# Mutating a helical minibinder against an archaeal RNA-binding protein

The target, an RNA-binding protein from Euryarchaeota (possibly a single domain of it): MHIRSRHHIRSNNVKKILKELEKIFGTSDIDAKFKGKRFELLKTGPYDIILVDGEPLLFMPDGEPFLTVKGALSIKPERRVVVVDAGATRFVVNGADVMRPGIVQADPDIEAGNLVIVVEELHKKALAIGRALVPGDDMMGRSGKVVKSVHYVGDALWKII

The starting binder, 63 residues long: MREEIKRLIDEMWESDDDEELFEEVKKRYEKIAEKVKNDPELKKLAEEMENAIYRGRIIHKYR

Predicted structure:
Amino acid sequence: MHIRSRHHIRSNNVKKILKELEKIFGTSDIDAKFKGKRFELLKTGPYDIILVDGEPLLFMPDGEPFLTVKGALSIKPERRVVVVDAGATRFVVNGADVMRPGIVQADPDIEAGNLVIVVEELHKKALAIGRALVPGDDMMGRSGKVVKSVHYVGDALWKII
Amino acid sequence: MREEIKRLIDEMWESDDDEELFEEVKKRYEKIAEKVKNDPELKKLAEEMENAIYRGRIIHKYR
Repeated sequence: MHIRSRHHIRSNNVKKILKELEKIFGTSDIDAKFKGKRFELLKTGPYDIILVDGEPLLFMPDGEPFLTVKGALSIKPERRVVVVDAGATRFVVNGADVMRPGIVQADPDIEAGNLVIVVEELHKKALAIGRALVPGDDMMGRSGKVVKSVHYVGDALWKII
Repeated sequence: MREEIKRLIDEMWESDDDEELFEEVKKRYEKIAEKVKNDPELKKLAEEMENAIYRGRIIHKYR
């Protein structure tokens, strides 16, 4: 992954980004982690990455702000969560999409097209960020791909800094 | 043996911020890994431990 530029994000733009995240995750978690921090934008080919005090905690897939896996490990959000069984961990951290049989629980408020956080069932640790292909109440079952992998532990984003 | 492996799994998942703990827990599991992998009653726990180690290696390699 190639960094084209790195520059400070102005406070007006930070406010807009944080408001979008607050809509998803609630105000208290966002304030606790991000208020008063230094924000920098990394321009790359696939998506923009946002450094928070030098750490890549946010990114902009398709222009939409969301947590990275590092961000999700830090905040441990309860919304937009898809829980996979322990056996799925190795596949998800290799960038695999998530199939219905691998899911043990999913946030019912997820809509198709939403960004989601894939976590493992034992300790709820984030493994990947994905895009829901179906609503959260349709994610469990016998077959079918339901989450497309976007970013995962150990990928180019994880390694960026 | 079962309780020991469960404790190792928990410690592995708690080691993201502590590379020294990660390496210690990995070494402790490695001492018993052949017995655990060859025991049908422990097969599921062995898979859980090995998955946790796999992710842990990625976490600590690319910090």

The site has a helical stretch running from the target's Ala86 to Asn94, a polar patch around Glu120, His123 and Lys125, and a more hydrophobic area at Val153 and Trp158. The binder's first helix meets the polar patch, while its third helix and C-terminal tail cover the other two. All structures and binding effects here are computed predictions rather than laboratory measurements.

## The aromatic contacts and the Ala86 edge

Round 1 combines W13F and Y54W within the binding region, and the pair is predicted to disfavor binding. The binder's Trp13 lies against the target's Thr89, Glu120, His123 and Lys125, with a backbone hydrogen bond to Lys125. Its Tyr54 rests on the target's Arg90, Val93 and Asn94 and hydrogen-bonds to Asn94.

The variant cannot be placed reliably on the target. Phenylalanine offers less surface than tryptophan, and tryptophan lacks tyrosine's hydroxyl, so either mutation could be responsible.

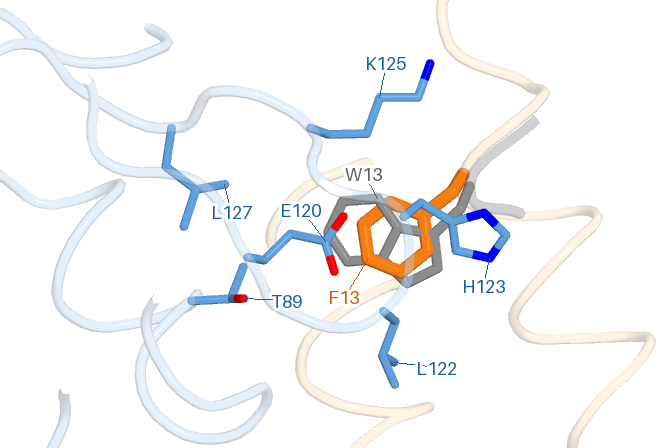
W13F near the target's Thr89, Glu120, His123 and Lys125, with the old side chain in gray, the new one in orange and target residues in blue. Only one of the repeated predictions is pictured each time, with dashes for its possible hydrogen bonds; the description keeps to bonds found in a majority of the models.

In round 2, the E50L variant is predicted to perform worse against the target than the running best. The binder's Glu50 only grazes the target's Arg90, and with leucine the binding mode becomes uncertain. A negative charge near that arginine may help even without close contact.

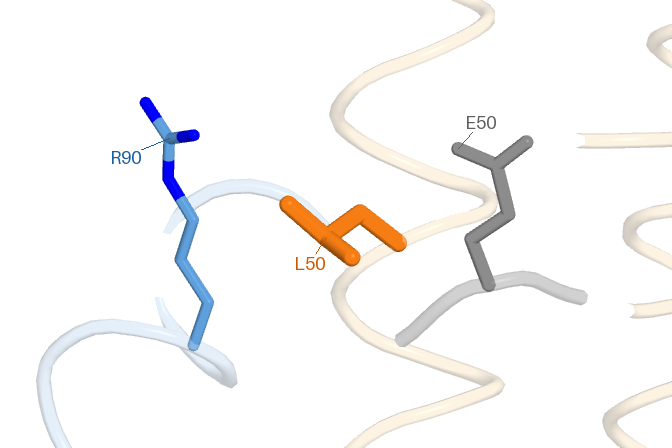
E50L beside the target's Arg90.

Round 3 introduces E47I and E48Q, and the modelled complex is likely much tighter than with the running best. Previously, the binder's Glu47 has no consistent partner and Glu48 touches the target's Ala86. Now Ile47 sits against Ala86, and Gln48 meets the target's Leu122.

Uncharged side chains plausibly suit these nonpolar partners better than carboxylates, which are costly to strip of water. Neither mutation can be credited separately, and both carry forward into the new running best.

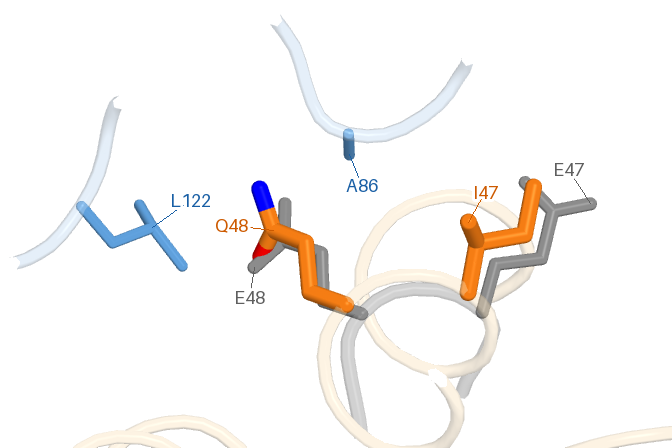
E47I and E48Q with the target's Ala86 and Leu122.

## The polar patch, the tail and the third helix

Applied together in round 4, W13Y and D16L are predicted to be strongly detrimental to binding. In the running best, the binder's Trp13 covers the target's Glu120, His123 and Lys125, and Asp16, in a binder loop, forms a salt bridge with Lys125. No dependable arrangement emerges for the variant. The smaller ring and the loss of the charge pair are both plausible causes.

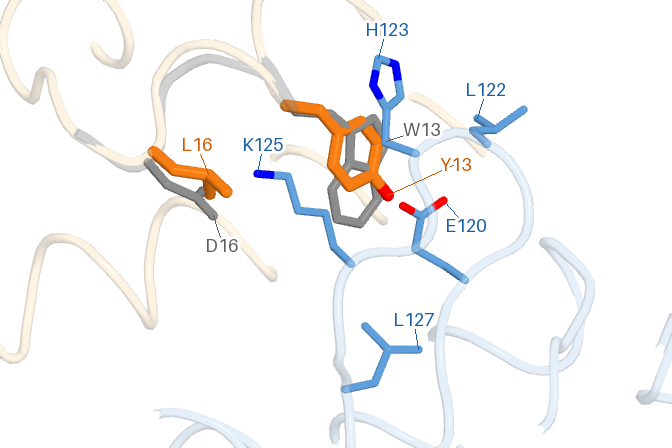
W13Y and D16L, laid onto the earlier design's pose, near the target's Glu120, His123 and Lys125.

Round 5 builds R63W from the running best, and the variant is predicted to be by far the weaker binder. Arg63, the binder's last residue, just brushes the target's Lys70, whereas tryptophan lies against Lys70, Leu73 and Trp158. The contacts do not explain the loss, and added contact evidently does not guarantee a better design.

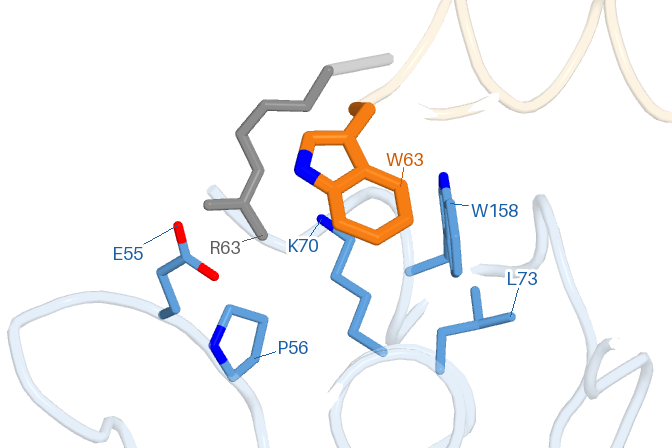
R63W among the target's Glu55, Pro56, Lys70, Leu73 and Trp158.

Round 6 flags I47F as a possible affinity loss, with the prediction plainly below the running best. The binder's Ile47 touches the target's Ala86, and phenylalanine keeps that contact while extending to Gly87. Alanine and glycine offer little side-chain surface, so a compact aliphatic group may fit here better than a rigid ring.

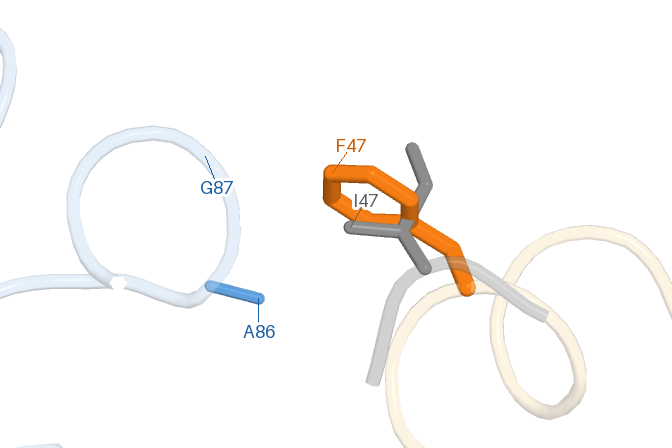
I47F over the target's Ala86 and Gly87.

Round 7 places D10P and Y62F within the binding region, and together they are predicted to disfavor binding strongly. The binder's Asp10 touches and hydrogen-bonds to the target's His123, while Tyr62 leans on the target's Lys159. The variant's position is unresolved. Proline removes the carboxylate and tends to disrupt a helix, making it a natural suspect, but the loss of the tyrosine hydroxyl may also count.

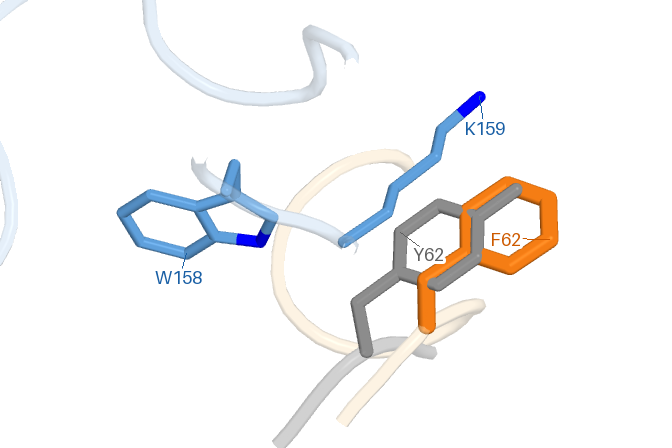
Y62F next to the target's Trp158 and Lys159.

In round 8, the N51L variant is predicted to perform far worse than the running best. The binder's Asn51, in the third helix, hydrogen-bonds to the backbone of the target's Ala86 and nestles against Thr89. With leucine, the model finds no convincing complex.

Leucine is similar in size but has no polar group. This suggests that the hydrogen bond helps locate the helix, and that a nonpolar replacement leaves the target's backbone without a partner.

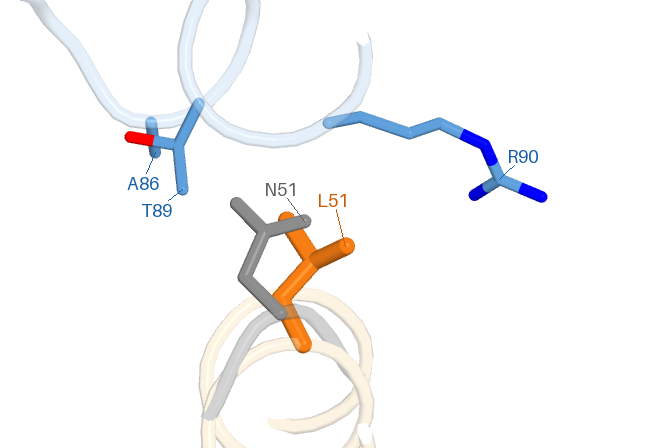
N51L near the target's Ala86, Thr89 and Arg90.

Round 9 pairs D10N with I58Y, and the modelled complex is likely much looser than with the running best. The binder's Asp10 bonds to the target's His123, and Ile58 makes a hydrophobic contact with the target's Val153. The new contacts cannot be read with any confidence. Asparagine gives up the charge and tyrosine may crowd the valine, but their effects cannot be separated.

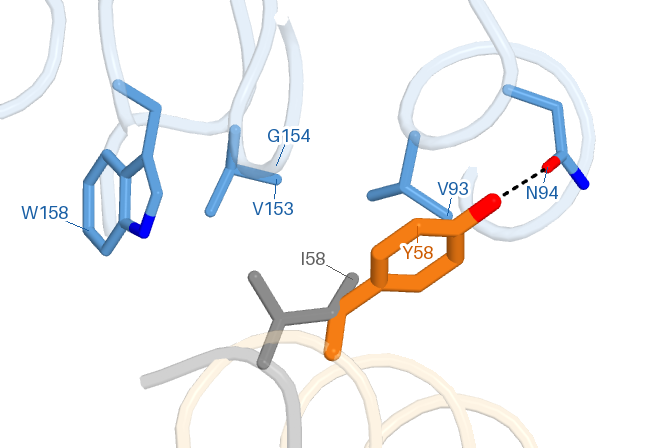
I58Y amid the target's Val93, Asn94, Val153, Gly154 and Trp158.

Applied alone in round 10, W13T is predicted to be strongly detrimental to binding. The binder's indole ring spans the target's Glu120, His123 and Lys125, and the threonine variant has no well-defined placement.

Even polar side chains offer packing surface along their carbon atoms, and a broad ring can cover several at once. Tryptophan's size therefore seems important, which also fits the losses seen in the pairs containing phenylalanine or tyrosine at this position.

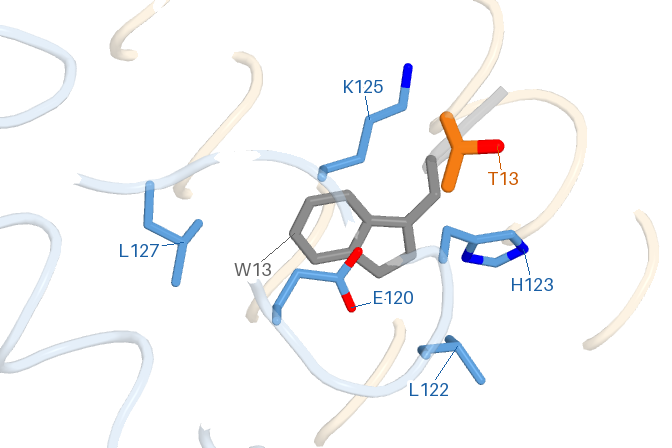
W13T facing the target's Glu120, Leu122, His123, Lys125 and Leu127.

## Around Leu73, Val153 and Trp158

Round 11 builds R55A and Y62F into the running best, giving what is predicted to be a much weaker binder. The binder's Arg55 skims the target's Leu73, Lys125, Ala126 and Leu127, and Tyr62 contacts the target's Lys159. The variant does not settle into a trustworthy pose.

Alanine may leave a gap at position 55. Y62F also appears in round 7, but never alone, so its own effect remains unknown.

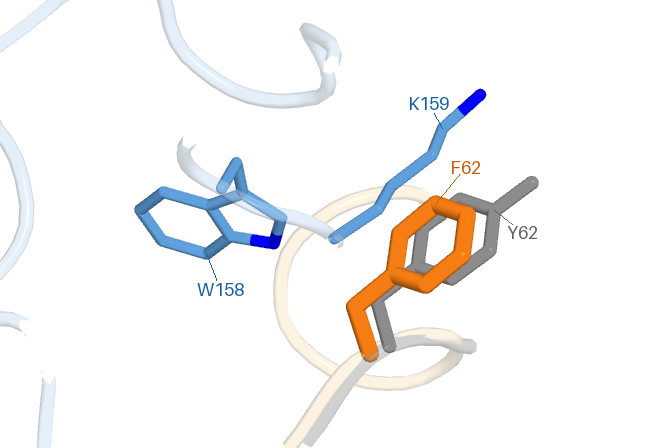
Y62F, laid onto the earlier design's pose, by the target's Trp158 and Lys159.

Round 12 flags I59V as a possible affinity gain, with a plain predicted improvement. At binder position 59, in the third helix, both isoleucine and valine rest against the target's Trp158, so the contacts alone do not account for the difference. Valine stays branched and hydrophobic with one carbon fewer, perhaps letting the helix sit more comfortably. The variant becomes the running best.

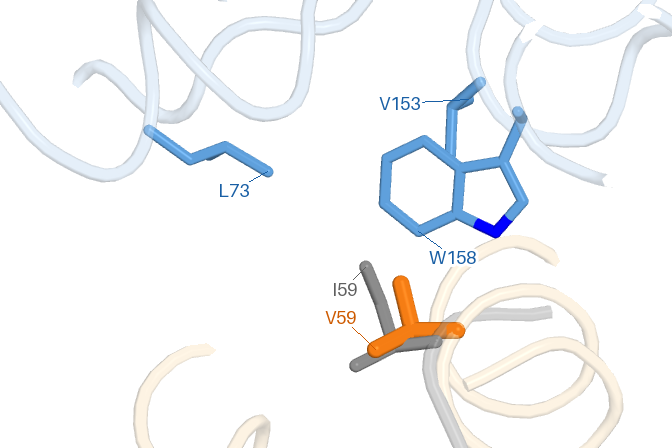
I59V with the target's Leu73, Val153 and Trp158.

In round 13, R63A at the edge of the binding region is predicted to disfavor binding strongly. The binder's Arg63 has only a marginal contact with the target's Lys70, and alanine has no lasting contact at all. That difference seems too small to explain the result. Since both a large and a small replacement fare badly, arginine's charge or its influence on the tail may matter.

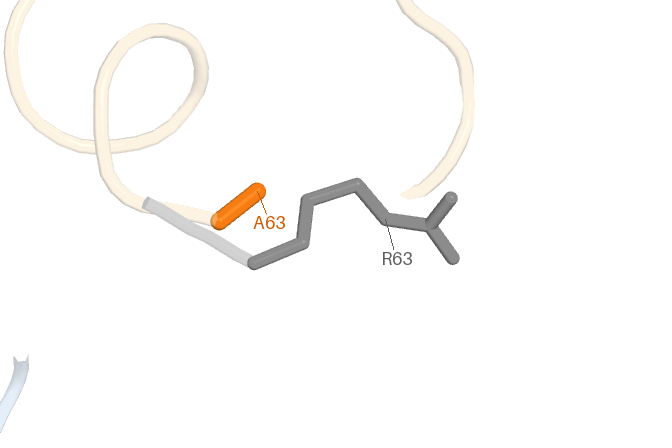
R63A, with no target residue close enough to be drawn.

In round 14, the R55F variant is predicted to perform on par with the running best. The binder's Arg55 now lies against the target's Val93, and phenylalanine instead reaches Leu73, Lys125, Leu127 and Val153.

Elsewhere, the binder's Glu14 gains a salt bridge with the target's Lys125 and Tyr62 gains contact with Trp158, while Tyr54 loses its packing against Asn94. The ring suits its largely hydrophobic surroundings, but gains and losses appear to cancel. Arg55 stays.

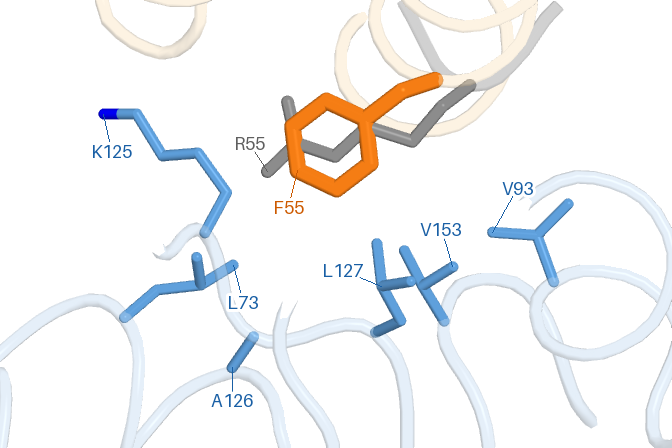
R55F surrounded by the target's Leu73, Val93, Lys125, Ala126, Leu127 and Val153.

## The Asn94 contact and the periphery

Round 15 introduces D39N and Y54K, and the modelled complex is likely much looser than with the running best. Asp39, in a binder loop, has no regular target partner, whereas Tyr54 lies across the target's Arg90, Val93 and Asn94 and hydrogen-bonds to Asn94. How the variant docks is unclear.

Lysine removes the ring and brings a positive charge near Arg90, so it is the likelier cause. An indirect effect of D39N cannot be excluded.

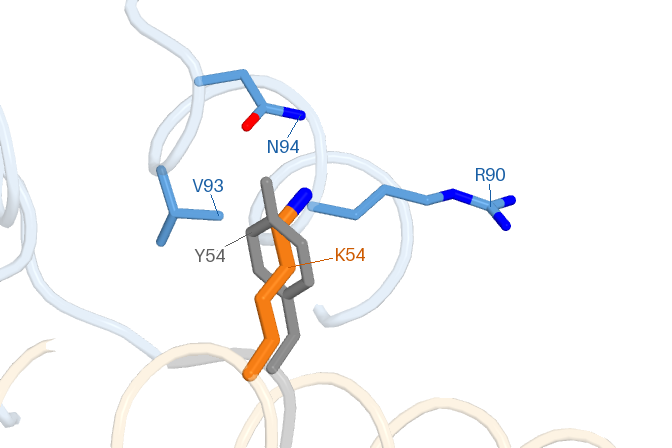
Y54K opposite the target's Arg90, Val93 and Asn94.

Applied in round 16, N38K is predicted to be strongly detrimental to binding. Position 38 is in the binder's second helix, and neither residue holds a contact with the target. The binder's Trp13 gains contact with the target's Thr89, and Gln48 with Ala86, but these shifts do not explain the loss. A change in the binder's own structure or net charge is possible.

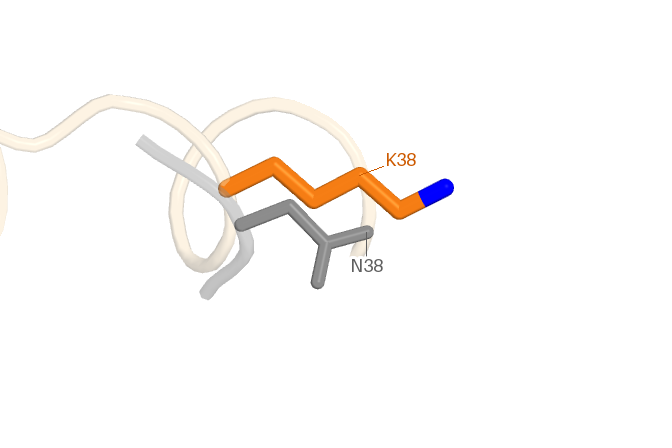
N38K, with no target residue near enough to be drawn.

## What the target wants

The best design overall carries E47I, E48Q and I59V. It is predicted to bind far better than the start, and its interface is modelled with confidence.

Its sequence: MREEIKRLIDEMWESDDDEELFEEVKKRYEKIAEKVKNDPELKKLAIQMENAIYRGRIVHKYR

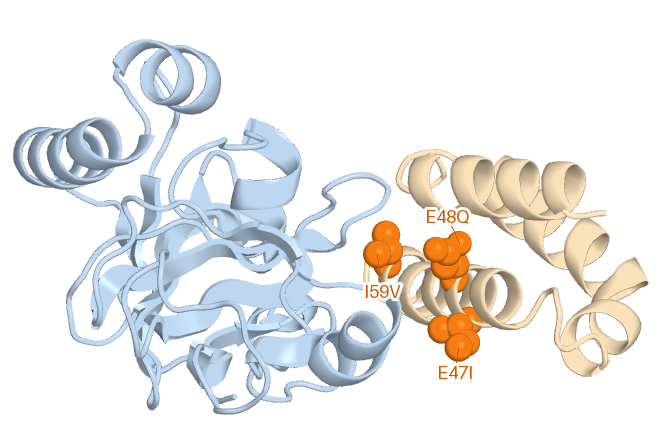
The whole final complex, with the target in pale blue, the binder in pale orange and the side chains that differ from the start as orange spheres.

At the target's polar patch, the predictions favor a broad ring at binder position 13, where tryptophan covers Glu120, His123, Lys125 and Leu127. The binder's Asp10 hydrogen-bonds to His123 alongside it, although that position is never tested alone.

Along the target's helical stretch, they favor the uncharged pair Ile47 and Gln48 against Ala86 and Leu122, with Asn51 bonding to the Ala86 backbone. The binder's Glu50 remains near Arg90, and Tyr54 supplies both a ring and a hydrogen bond to Asn94, though it too is only changed in pairs.

Toward the target's Val153 and Trp158, the favored design uses the modest branched side chains of Ile58 and Val59. Binder position 55 accepts arginine or phenylalanine. The tail keeps Tyr62, which touches the target's Lys159 and makes a backbone hydrogen bond to Trp158, and ends in Arg63.

The predictions argue against shrinking the binder's Trp13, placing leucine at 50 or 51, enlarging 47 to phenylalanine, replacing Arg63 with tryptophan or alanine, and putting lysine at 38. Extra hydrophobic contact alone is a poor guide on this target, and residues with little or no contact can still matter.